The target was a CGNR zinc finger domain-containing protein from Leucobacter, and the sequence used may be only one domain of it. The site considered here was mostly helical, mixing charged and nonpolar side chains, with a bit of strand and some loops alongside.

Target sequence: MTQSYATDDRPLGLRFVVEAINDVETETSWRGLCERRGDAALGERAFDEGRFAEAKAMLRRVFAEPELASAAPIINETLTAHQVTQQLTQLADGRWALRPIPQGPHDDAAATLLALGSFGLARWASDQGRAAWGICVAPGCERVFVDEGRKEPQRFCGTTCATRVRVAAHRRKQQSR

Starting antibody Fv: VH: QVQLVQSGAEVKKPGSSVKVSCKASGGSILVGGVSWVRQAPGQGLEWMGWIFQLLAAANYAQKFQGRVIITADESSNTAYMELNSLKSEDTAVYYCAKRPLKTTESGSGTFYDYLDIWGQGTMVTVSS VL: DIVLTQTPLSLPVSLGDQASISCRSSQSLQRPNFGASLHWYLQKPGQSPKLLIYKASERESGVPDRFSGSGSGTDFTLKISRVEAEDLGVYFCSQDGFFRPATFGAGTKLELK

Co-folded model of the target and the binder:
Amino acid sequence: MTQSYATDDRPLGLRFVVEAINDVETETSWRGLCERRGDAALGERAFDEGRFAEAKAMLRRVFAEPELASAAPIINETLTAHQVTQQLTQLADGRWALRPIPQGPHDDAAATLLALGSFGLARWASDQGRAAWGICVAPGCERVFVDEGRKEPQRFCGTTCATRVRVAAHRRKQQSR
Amino acid sequence: QVQLVQSGAEVKKPGSSVKVSCKASGGSILVGGVSWVRQAPGQGLEWMGWIFQLLAAANYAQKFQGRVIITADESSNTAYMELNSLKSEDTAVYYCAKRPLKTTESGSGTFYDYLDIWGQGTMVTVSS
Amino acid sequence: DIVLTQTPLSLPVSLGDQASISCRSSQSLQRPNFGASLHWYLQKPGQSPKLLIYKASERESGVPDRFSGSGSGTDFTLKISRVEAEDLGVYFCSQDGFFRPATFGAGTKLELK
């Protein structure tokens, strides 16, 4: 059983974006993600590994910004280049939610990720009043995450990495005795 | 591995314009954006601007606003820098350069902030 | 605007000497999870600049281990443990913001005495 900290579960929100950045390497995995998150049509968009890797890399640089004043200009430029509209949509469980629809002159998978990523980050920052995201600090893990920490900033993408670092630190302290 | 080949040297009169080309091979001109940097004789490096297709925009250093136009053409895999209203102090070598997209330890790509691929440079001489 | 100040501007050496070049930034170049956004280039006469060190201390592929970079925050140093003839030229430090304009130091000319 793998546990991760809470994330934005809105339709095509930051949960989708974080999974795309962390886990999508191929067209097959892109299509699979889009199907799991309820929009197979996005999975049919053209997928180029190089362009998608570039889009992921750009968003990772935003996830690495701890200050909203530094992140906002980058997010705003991306929003201008890769726009979305909103539709009020009924979900499979009967609830109603806003669904962002990527719209722009380029609608391949990379452009889709940039549109949803910049919009999701902008909306999340507005909700939280800060750049509430990060990159895992565990050695060997560079996964992005959404930070919902109540008392302290989140440092890890999930409990597995947090535990691994705590155990390693405990072992070093035991050895130094 | 990406290589950048620029157009040849040019001699121009004050008040005219120059357009330098930068053709990529071994990779796409569009990936990672294209920066333009110039160097006057005996002087240091001066960033002029860039084009980054994922943002569908070019950005220019304030000094060159209104005089420089940076574009890219995907079909010819070529970026261009046009500098208008030339003055004698625009005499310089003009370089195009690109940033790397490198794989992280986790296998994800990331952009680094440095320019690792440079064209050979294009001498532009502005004289009467 | 970030200003990079290199010292010295000229560094006369004999082959085999150790060389040290300083770069000071007007503001911190540290970024969480990315290290320092400070890079070193060498420009040999008649050539375009070549990357030597990125992120303050990482050698680019093919760069000899006699080159080392260090520093953090606002103060950075490039060292050459034993200068060879192929190392002569002008060294530039550079910072490049997140998808923003690069700025360069004025350069340090490494030349024979």
């Amino acid at each position: 059983m793998t546990q991760s900290y809470a994330t934005d579960d809105r339709p095509l929100g930051l949960r989708f974006v974080v999974e795309a950045i962390n886990d999508v390497e191929t067209e097959t995995s892109w299509r699979g993600l889009c199907e799991r998150r309820g929009d197979a049509a996005l999975g049919e968009r053209a997928f180029d590994e190089g362009r998608f890797a570039e889009a992921k890399a750009m968003l990772r640089r935003v996830f690495a910004e701890p200050e909203l004043a530094s992140a906002a200009p980058i997010i705003n430029e991306t929003l201008t280049a890769h726009q979305v509209t909103q539709q009020l949509t009924q979900l499979a469980d009967g609830r109603w939610a806003l669904r962002p629809i990527p719209q722009g002159p380029h609608d391949d998978a990379a452009a889709t990720l940039l549109a949803l990523g910049s919009f999701g980050l902008a909306r999340w920052a507005s909700d939280q009043g800060r750049a509430a995201w990060g990159i895992c600090v565990a050695p060997g893990c560079e996964r992005v995450f959404v930070d919902e920490g109540r008392k302290e900033p989140q440092r890890f993408c999930g409990t597995t990495c947090a535990t691994r670092v705590r155990v390693a630190a405990h072992r070093r302290k035991q050895q130094s005795r | 591995q990406v290589q950048l080949v620029q157009s040849g040297a040019e001699v121009k009169k004050p008040g005219s314009s120059v357009k330098v080309s930068c053709k990529a091979s071994g990779g796409s001109i569009l990936v990672g954006g294209v920066s333009w940097v110039r160097q006057a004789p005996g002087q240091g490096l001066e960033w002029m601007g860039w084009i980054f297709q994922l943002l569908a925009a070019a950005n220019y250093a304030q000094k060159f606003q209104g005089r420089v136009i940076i574009t890219a053409d995907e079909s010819s895999n070529t970026a261009y820098m046009e500098l208008n209203s030339l003055k004698s102090e625009d005499t310089a070598v003009y370089y195009c350069a690109k940033r790397p997209l490198k794989t992280t330890e986790s296998g994800s790509g990331t952009f680094y902030d440095y320019l690792d691929i440079w064209g050979q440079g294009t001498m532009v001489t502005v004289s009467s | 605007d970030i200003v990079l100040t290199q010292t010295p501007l000229s560094l006369p050496v004999s082959l085999g000497d150790q060389a040290s070049i300083s770069c000071r930034s007007s503001q911190s170049l540290q970024r969480p999870n990315f290290g320092a956004s400070l890079h070193w280039y060498l420009q040999k006469p008649g050539q375009s600049p070549k990357l030597l060190i990125y992120k303050a201390s990482e050698r680019e592929s093919g760069v000899p281990d006699r080159f080392s970079g260090s520093g953090s925050g606002t103060d950075f140093t490039l060292k050459i443990s034993r200068v060879e003839a192929e190392d002569l030229g002008v060294y530039f430090c550079s910072q490049d913001g997140f998808f923003r304009p690069a700025t360069f130091g004025a350069g340090t000319k490494l030349e024979l005495k």

All structures and binding outcomes here were computed, not measured. Binder residues carry H: for the heavy chain or L: for the light chain, and target residues have no prefix. Numbering is sequential along each chain. Each mutant was made from the incumbent, the best design up to that point, and compared with it.

## Mutant 1: L:F99E

In terms of predicted binding, L:F99E made the binder inferior to the starting design. The replacement put a carboxylate in place of an aromatic ring in CDR-L3. Neither design could be placed reliably on the target, so contacts could not explain the loss.

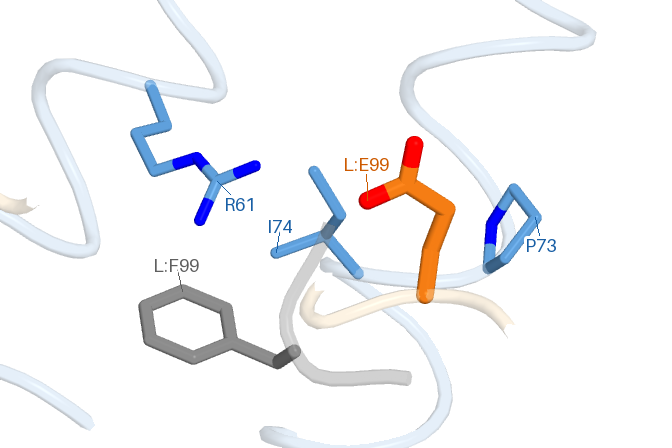
L:F99E near target Arg61, Pro73 and Ile74, with the old binder laid onto the new pose, the old side chain gray, the new one orange and target residues blue. Throughout, dashed lines are the polar contacts of just the one model drawn; some don't hold up in repeat predictions, and the text doesn't count them.

## Mutant 2: L:F99S

With L:F99S introduced, the computed affinity fell, and the pose remained uncertain. Since a small neutral side chain had lost ground just as a charged one had, the cost probably lay in removing the phenyl ring.

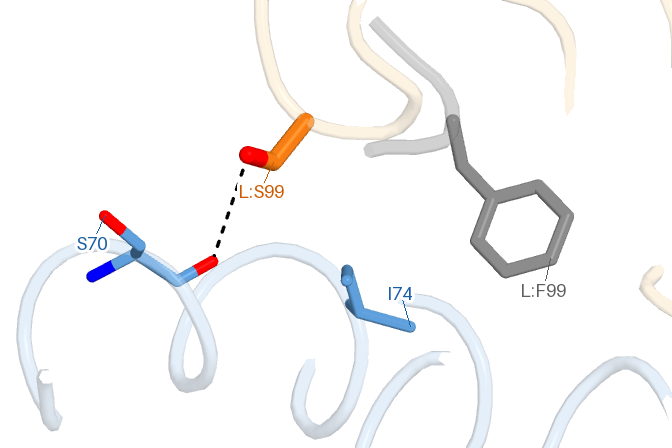
L:F99S near target Ser70 and Ile74, with the old binder laid onto the new pose.

## Mutant 3: L:F98R

With L:F98R, the binder was predicted to grip the target less well. The neighboring CDR-L3 phenylalanine had become a flexible, positively charged residue, but there was no dependable pose to show why that hurt. The starting design remained the incumbent.

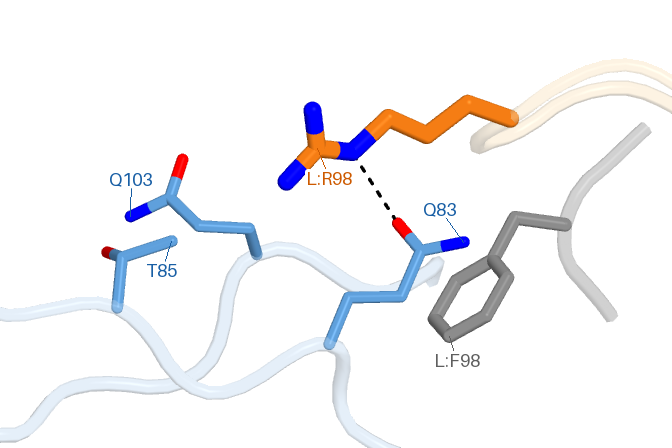
L:F98R near target Gln83, Thr85 and Gln103, with the old binder laid onto the new pose.

## Mutant 4: H:F111Y

For the H:F111Y mutant, the modelled strength of binding grew, and a well-defined pose emerged. In CDR-H3, H:Tyr111 lay against target Glu54, Ala57 and Met58 and hydrogen-bonded to Glu54. Tyrosine adds only a hydroxyl, which can donate to a carboxylate, so that bond plausibly helped anchor the loop, although the phenylalanine's contacts were unknown. The replacement was kept.

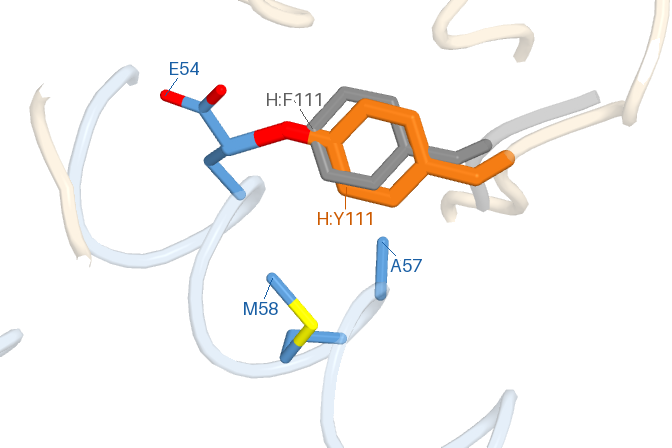
H:F111Y with target Glu54, Ala57 and Met58.

## Mutant 5: H:L55Y

Built from the new incumbent, the H:L55Y mutant was predicted to be the weaker binder. H:Leu55, in CDR-H2, had rested on target Met58 and Thr78, whereas with tyrosine the pose became uncertain again. Either the larger ring or its hydroxyl could have been responsible, and leucine stayed.

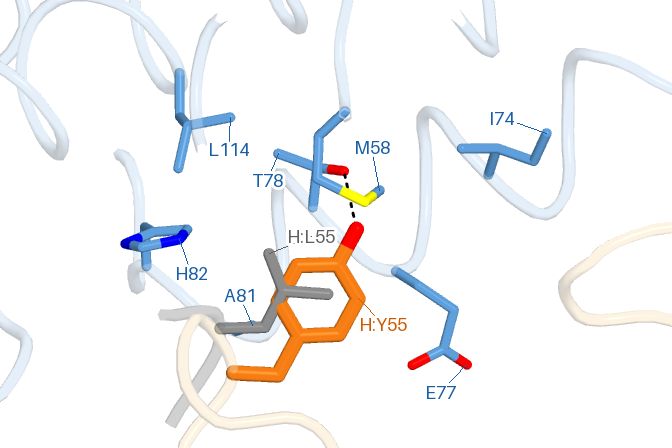
H:L55Y with target residues including Met58, Thr78, His82 and Leu114.

## Mutant 6: H:L55F

H:L55F left the binder about on par with the incumbent in expected binding. H:Phe55 kept the contact with target Met58 and exchanged Thr78 for Leu114. Elsewhere, L:Phe34 reached target Ile135, while H:Leu54 lost target Ala55. A ring thus seemed to fit, which pointed to the hydroxyl as tyrosine's liability. The replacement was not adopted.

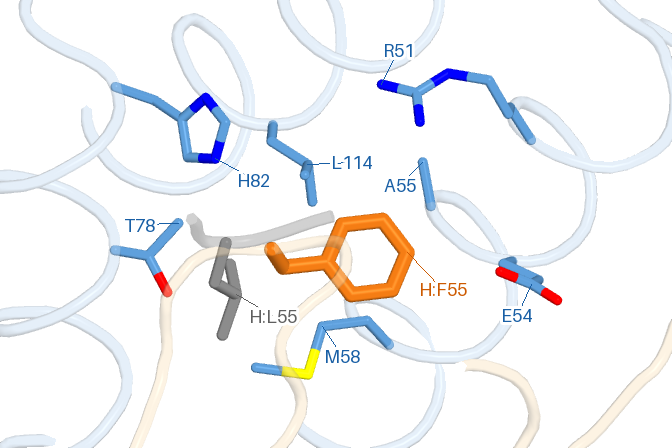
H:L55F with target residues including Ala55, Met58, Thr78 and Leu114.

## Mutant 7: H:G109P

With H:G109P introduced, the predicted affinity rose. The CDR-H3 glycine had only grazed target Ala57 and Arg60, but proline settled against Ala53 and Lys56, and H:Ser106 gained a hydrogen bond to target Glu142. Proline adds nonpolar surface and restricts the backbone, so it may have both improved packing and steadied the loop. This mutant became the incumbent.

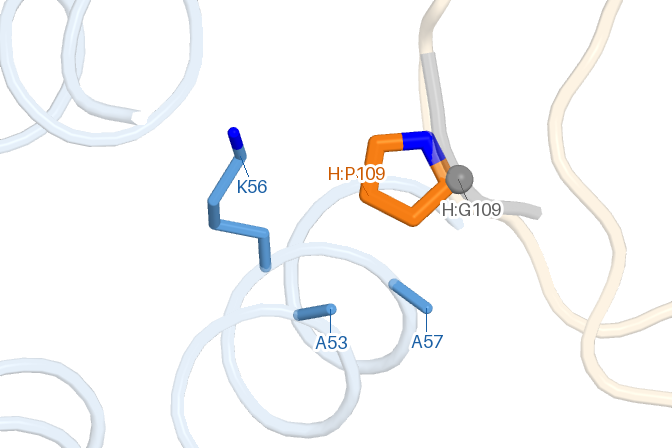
H:G109P with target Ala53, Lys56 and Ala57.

## Mutant 8: H:A57L

With H:A57L, the binder gripped the target far better in the prediction. Alanine at this CDR-H2 position had scarcely reached target Glu77, while leucine lay across Met58, Glu77 and Thr78. The longer side chain probably covered nonpolar surface that a methyl group had left open.

Its neighbors adjusted too. H:Leu54 switched its backbone hydrogen bond from target His82 to Arg51, and H:Leu55 gave up target Thr78 while gaining Glu54 and Ala55. Some of the benefit may have come from this reseating of the loop. The replacement was carried forward.

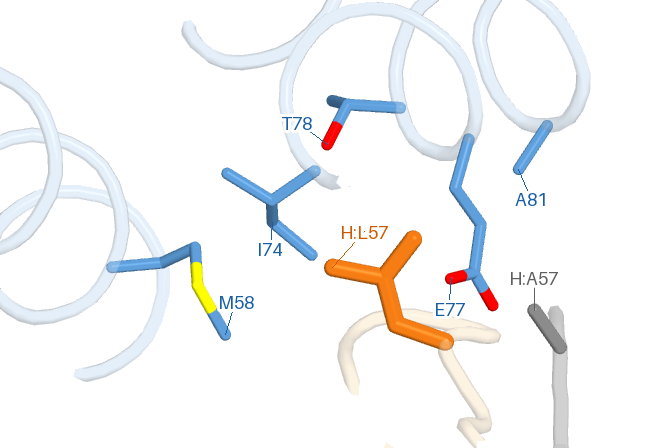
H:A57L with target Met58, Ile74, Glu77, Thr78 and Ala81.

## Mutant 9: H:L55Y with H:Leu57 present

For H:L55Y in this background, the computed strength of binding shrank sharply. Like leucine, tyrosine contacted target Glu54, Ala55, Met58 and Leu114 and made a backbone hydrogen bond to His82. It also added hydrogen bonds to the backbone of Glu54 and Ala55.

However, the backbone bonds from H:Gly32 to target Glu54 and from H:Leu54 to target Arg51 disappeared, as did the bond from H:Tyr111 to the Glu54 backbone. Accommodating the hydroxyl apparently disturbed a network worth more than the new bonds. The mutant was dropped.

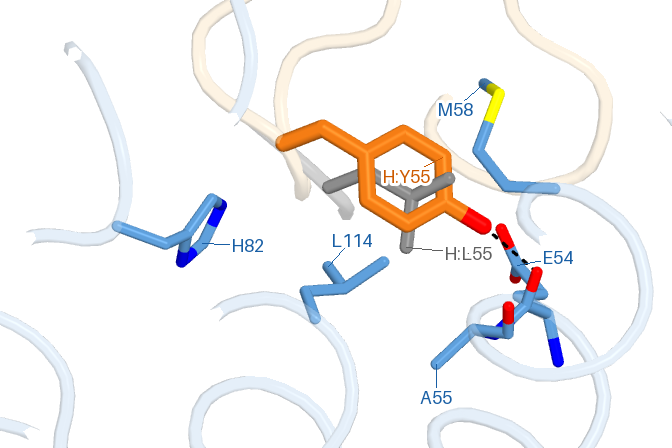
H:L55Y with target Glu54, Ala55, Met58, His82 and Leu114.

## Mutant 10: H:Y111S

In modelled binding, H:Y111S made the design inferior to the incumbent. H:Tyr111 had hydrogen-bonded to both the side chain and backbone of target Glu54 while lying against Glu54, Ala57, Met58 and Arg61. Serine retained only the Ala57 contact and a backbone hydrogen bond to Arg61. New bonds from H:Thr110 to target Arg60 and from L:Arg100 to target Ser70 evidently did not compensate, and tyrosine stayed.

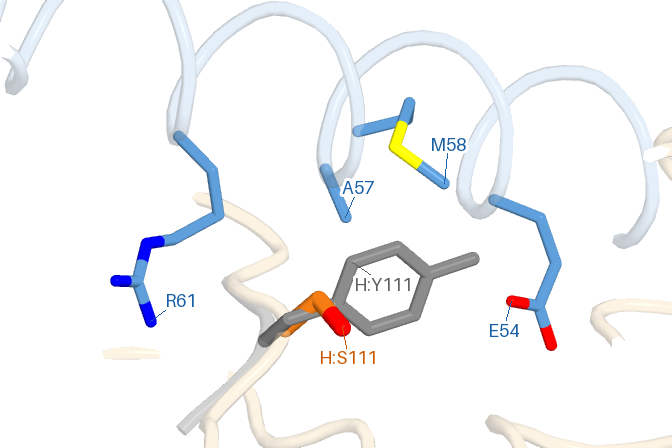
H:Y111S with target Glu54, Ala57, Met58 and Arg61.

## Mutant 11: L:F34V

The L:F34V mutant was predicted to be neither appreciably stronger nor weaker than the incumbent. In CDR-L1, L:Phe34 had leaned on target Arg61 and Ala64, whereas valine made no lasting contact. L:Asn33 also lost its hydrogen bond to the backbone of target Cys136, and H:Arg99 came near the similarly charged target Arg61. These changes looked unfavorable and did not explain the tie, though this loop may simply have contributed little. The incumbent stood.

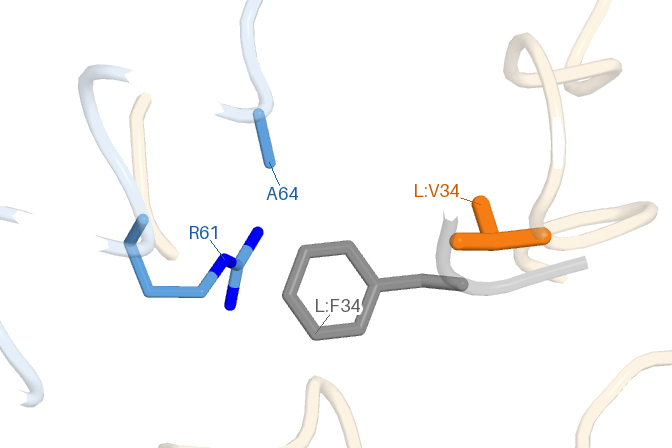
L:F34V with target Arg61 and Ala64.

## Mutant 12: L:N33V

With L:N33V introduced, the expected affinity held roughly steady. Valine preserved this CDR-L1 residue's packing against target Ile135 but could not make the asparagine's hydrogen bonds to the backbone of Ile135 and Cys136. The salt bridge between L:Arg31 and target Glu65 was lost as well. Such polar contacts may have offered little over bonding to water. The replacement was not kept.

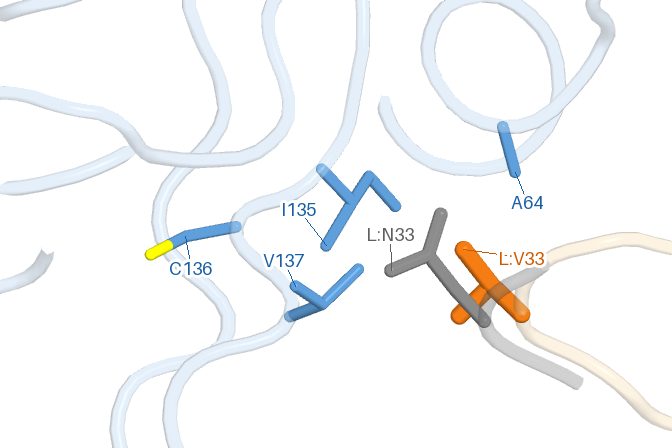
L:N33V with target Ala64, Ile135, Cys136 and Val137.

## Mutant 13: H:Y111Q

With H:Y111Q, the binder's predicted grip on the target worsened. Glutamine is longer than serine and can also donate hydrogen bonds, yet it too kept only the contact with target Ala57 and the backbone bond to Arg61. Taken with the phenylalanine and serine results, this suggested that the position needed ring and hydroxyl together. Tyrosine was retained.

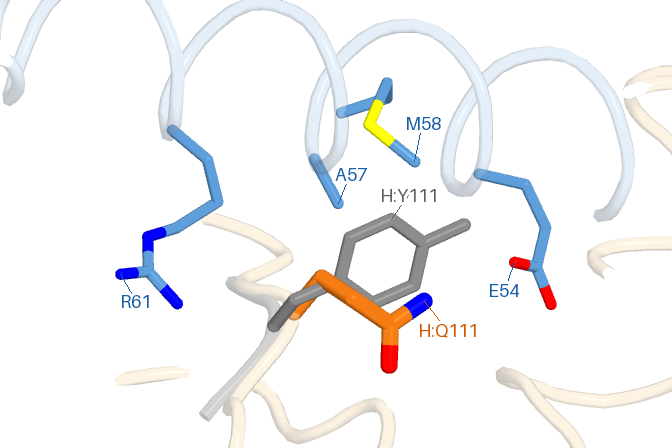
H:Y111Q with target Glu54, Ala57, Met58 and Arg61.

## Mutant 14: H:P109G

For the H:P109G reversion, the modelled strength of binding shrank. Proline's contacts with target Ala53 and Lys56 gave way to a faint brush with Ala57 and Arg60. H:Ser106 lost its bond to target Glu142, and H:Leu54 came off target Glu54. This largely mirrored mutant 7, indicating that proline still helped with H:Leu57 present, and it stayed.

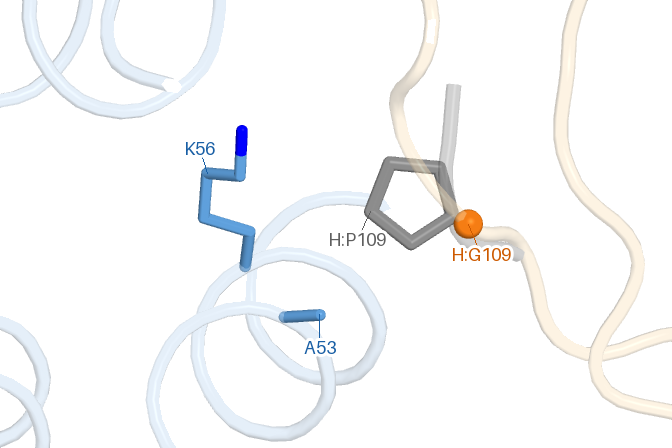
H:P109G with target Ala53 and Lys56.

## Mutant 15: H:F52Y

Built from the incumbent, the H:F52Y mutant was computed to be the stronger binder. Both rings at this CDR-H2 position sat against target Met58, and the hydroxyl made no new bond to the target, so the contacts did not explain the gain. The replacement was kept.

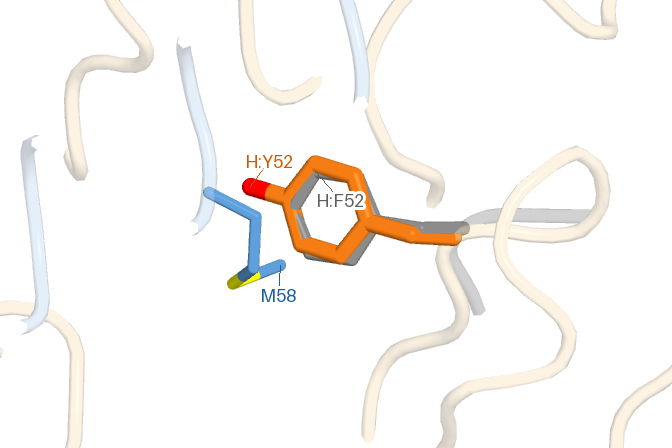
H:F52Y with target Met58.

## The resulting design

The best design combined H:F52Y/H:A57L/H:G109P/H:F111Y with an unchanged light chain. It was predicted to bind far better than the start, through a confidently modelled interface.

Final sequence: VH: QVQLVQSGAEVKKPGSSVKVSCKASGGSILVGGVSWVRQAPGQGLEWMGWIYQLLALANYAQKFQGRVIITADESSNTAYMELNSLKSEDTAVYYCAKRPLKTTESGSPTYYDYLDIWGQGTMVTVSS VL: DIVLTQTPLSLPVSLGDQASISCRSSQSLQRPNFGASLHWYLQKPGQSPKLLIYKASERESGVPDRFSGSGSGTDFTLKISRVEAEDLGVYFCSQDGFFRPATFGAGTKLELK

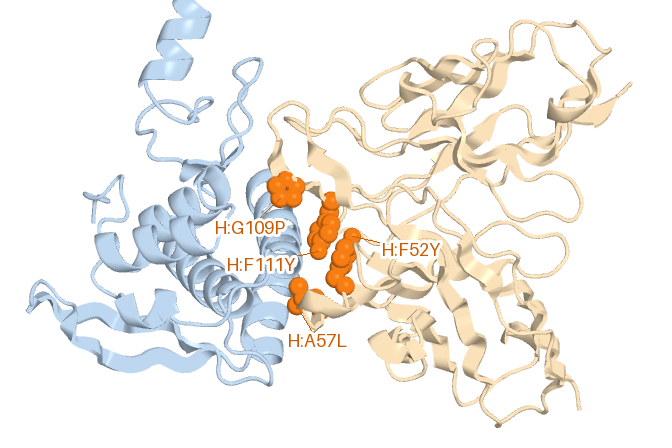
The whole final complex, with the target pale blue, the binder pale orange and side chains that differ from the start as orange spheres.

## What the predictions favored

The predictions favored a binder that surrounded target Met58 with nonpolar surface and supplied hydrogen bonds to Glu54. H:Tyr111 did both, outperforming phenylalanine, serine and glutamine. Nearby in CDR-H3, the rigid H:Pro109 was preferred to glycine against target Ala53 and Lys56. In CDR-H2, the favored residues were leucine at H:57, long enough to reach target Met58 and Thr78, tyrosine at H:52, and a purely hydrophobic side chain at H:55, where phenylalanine matched leucine in the one background tested.

In the light chain, L:Phe98 and L:Phe99 ended up against target Met58 and Arg61, with L:Phe99 also covering Val62, Glu65 and Ile74. Both rings seemed worth preserving, although they were replaced only while the pose was uncertain. L:Asn33 and L:Phe34 each tolerated valine and looked less important.

The changes to avoid, by these predictions, were charged or small polar residues in place of the CDR-L3 rings, glycine at H:109, loss of either ring or hydroxyl at H:111, and tyrosine at H:55, even when it appeared to add hydrogen bonds.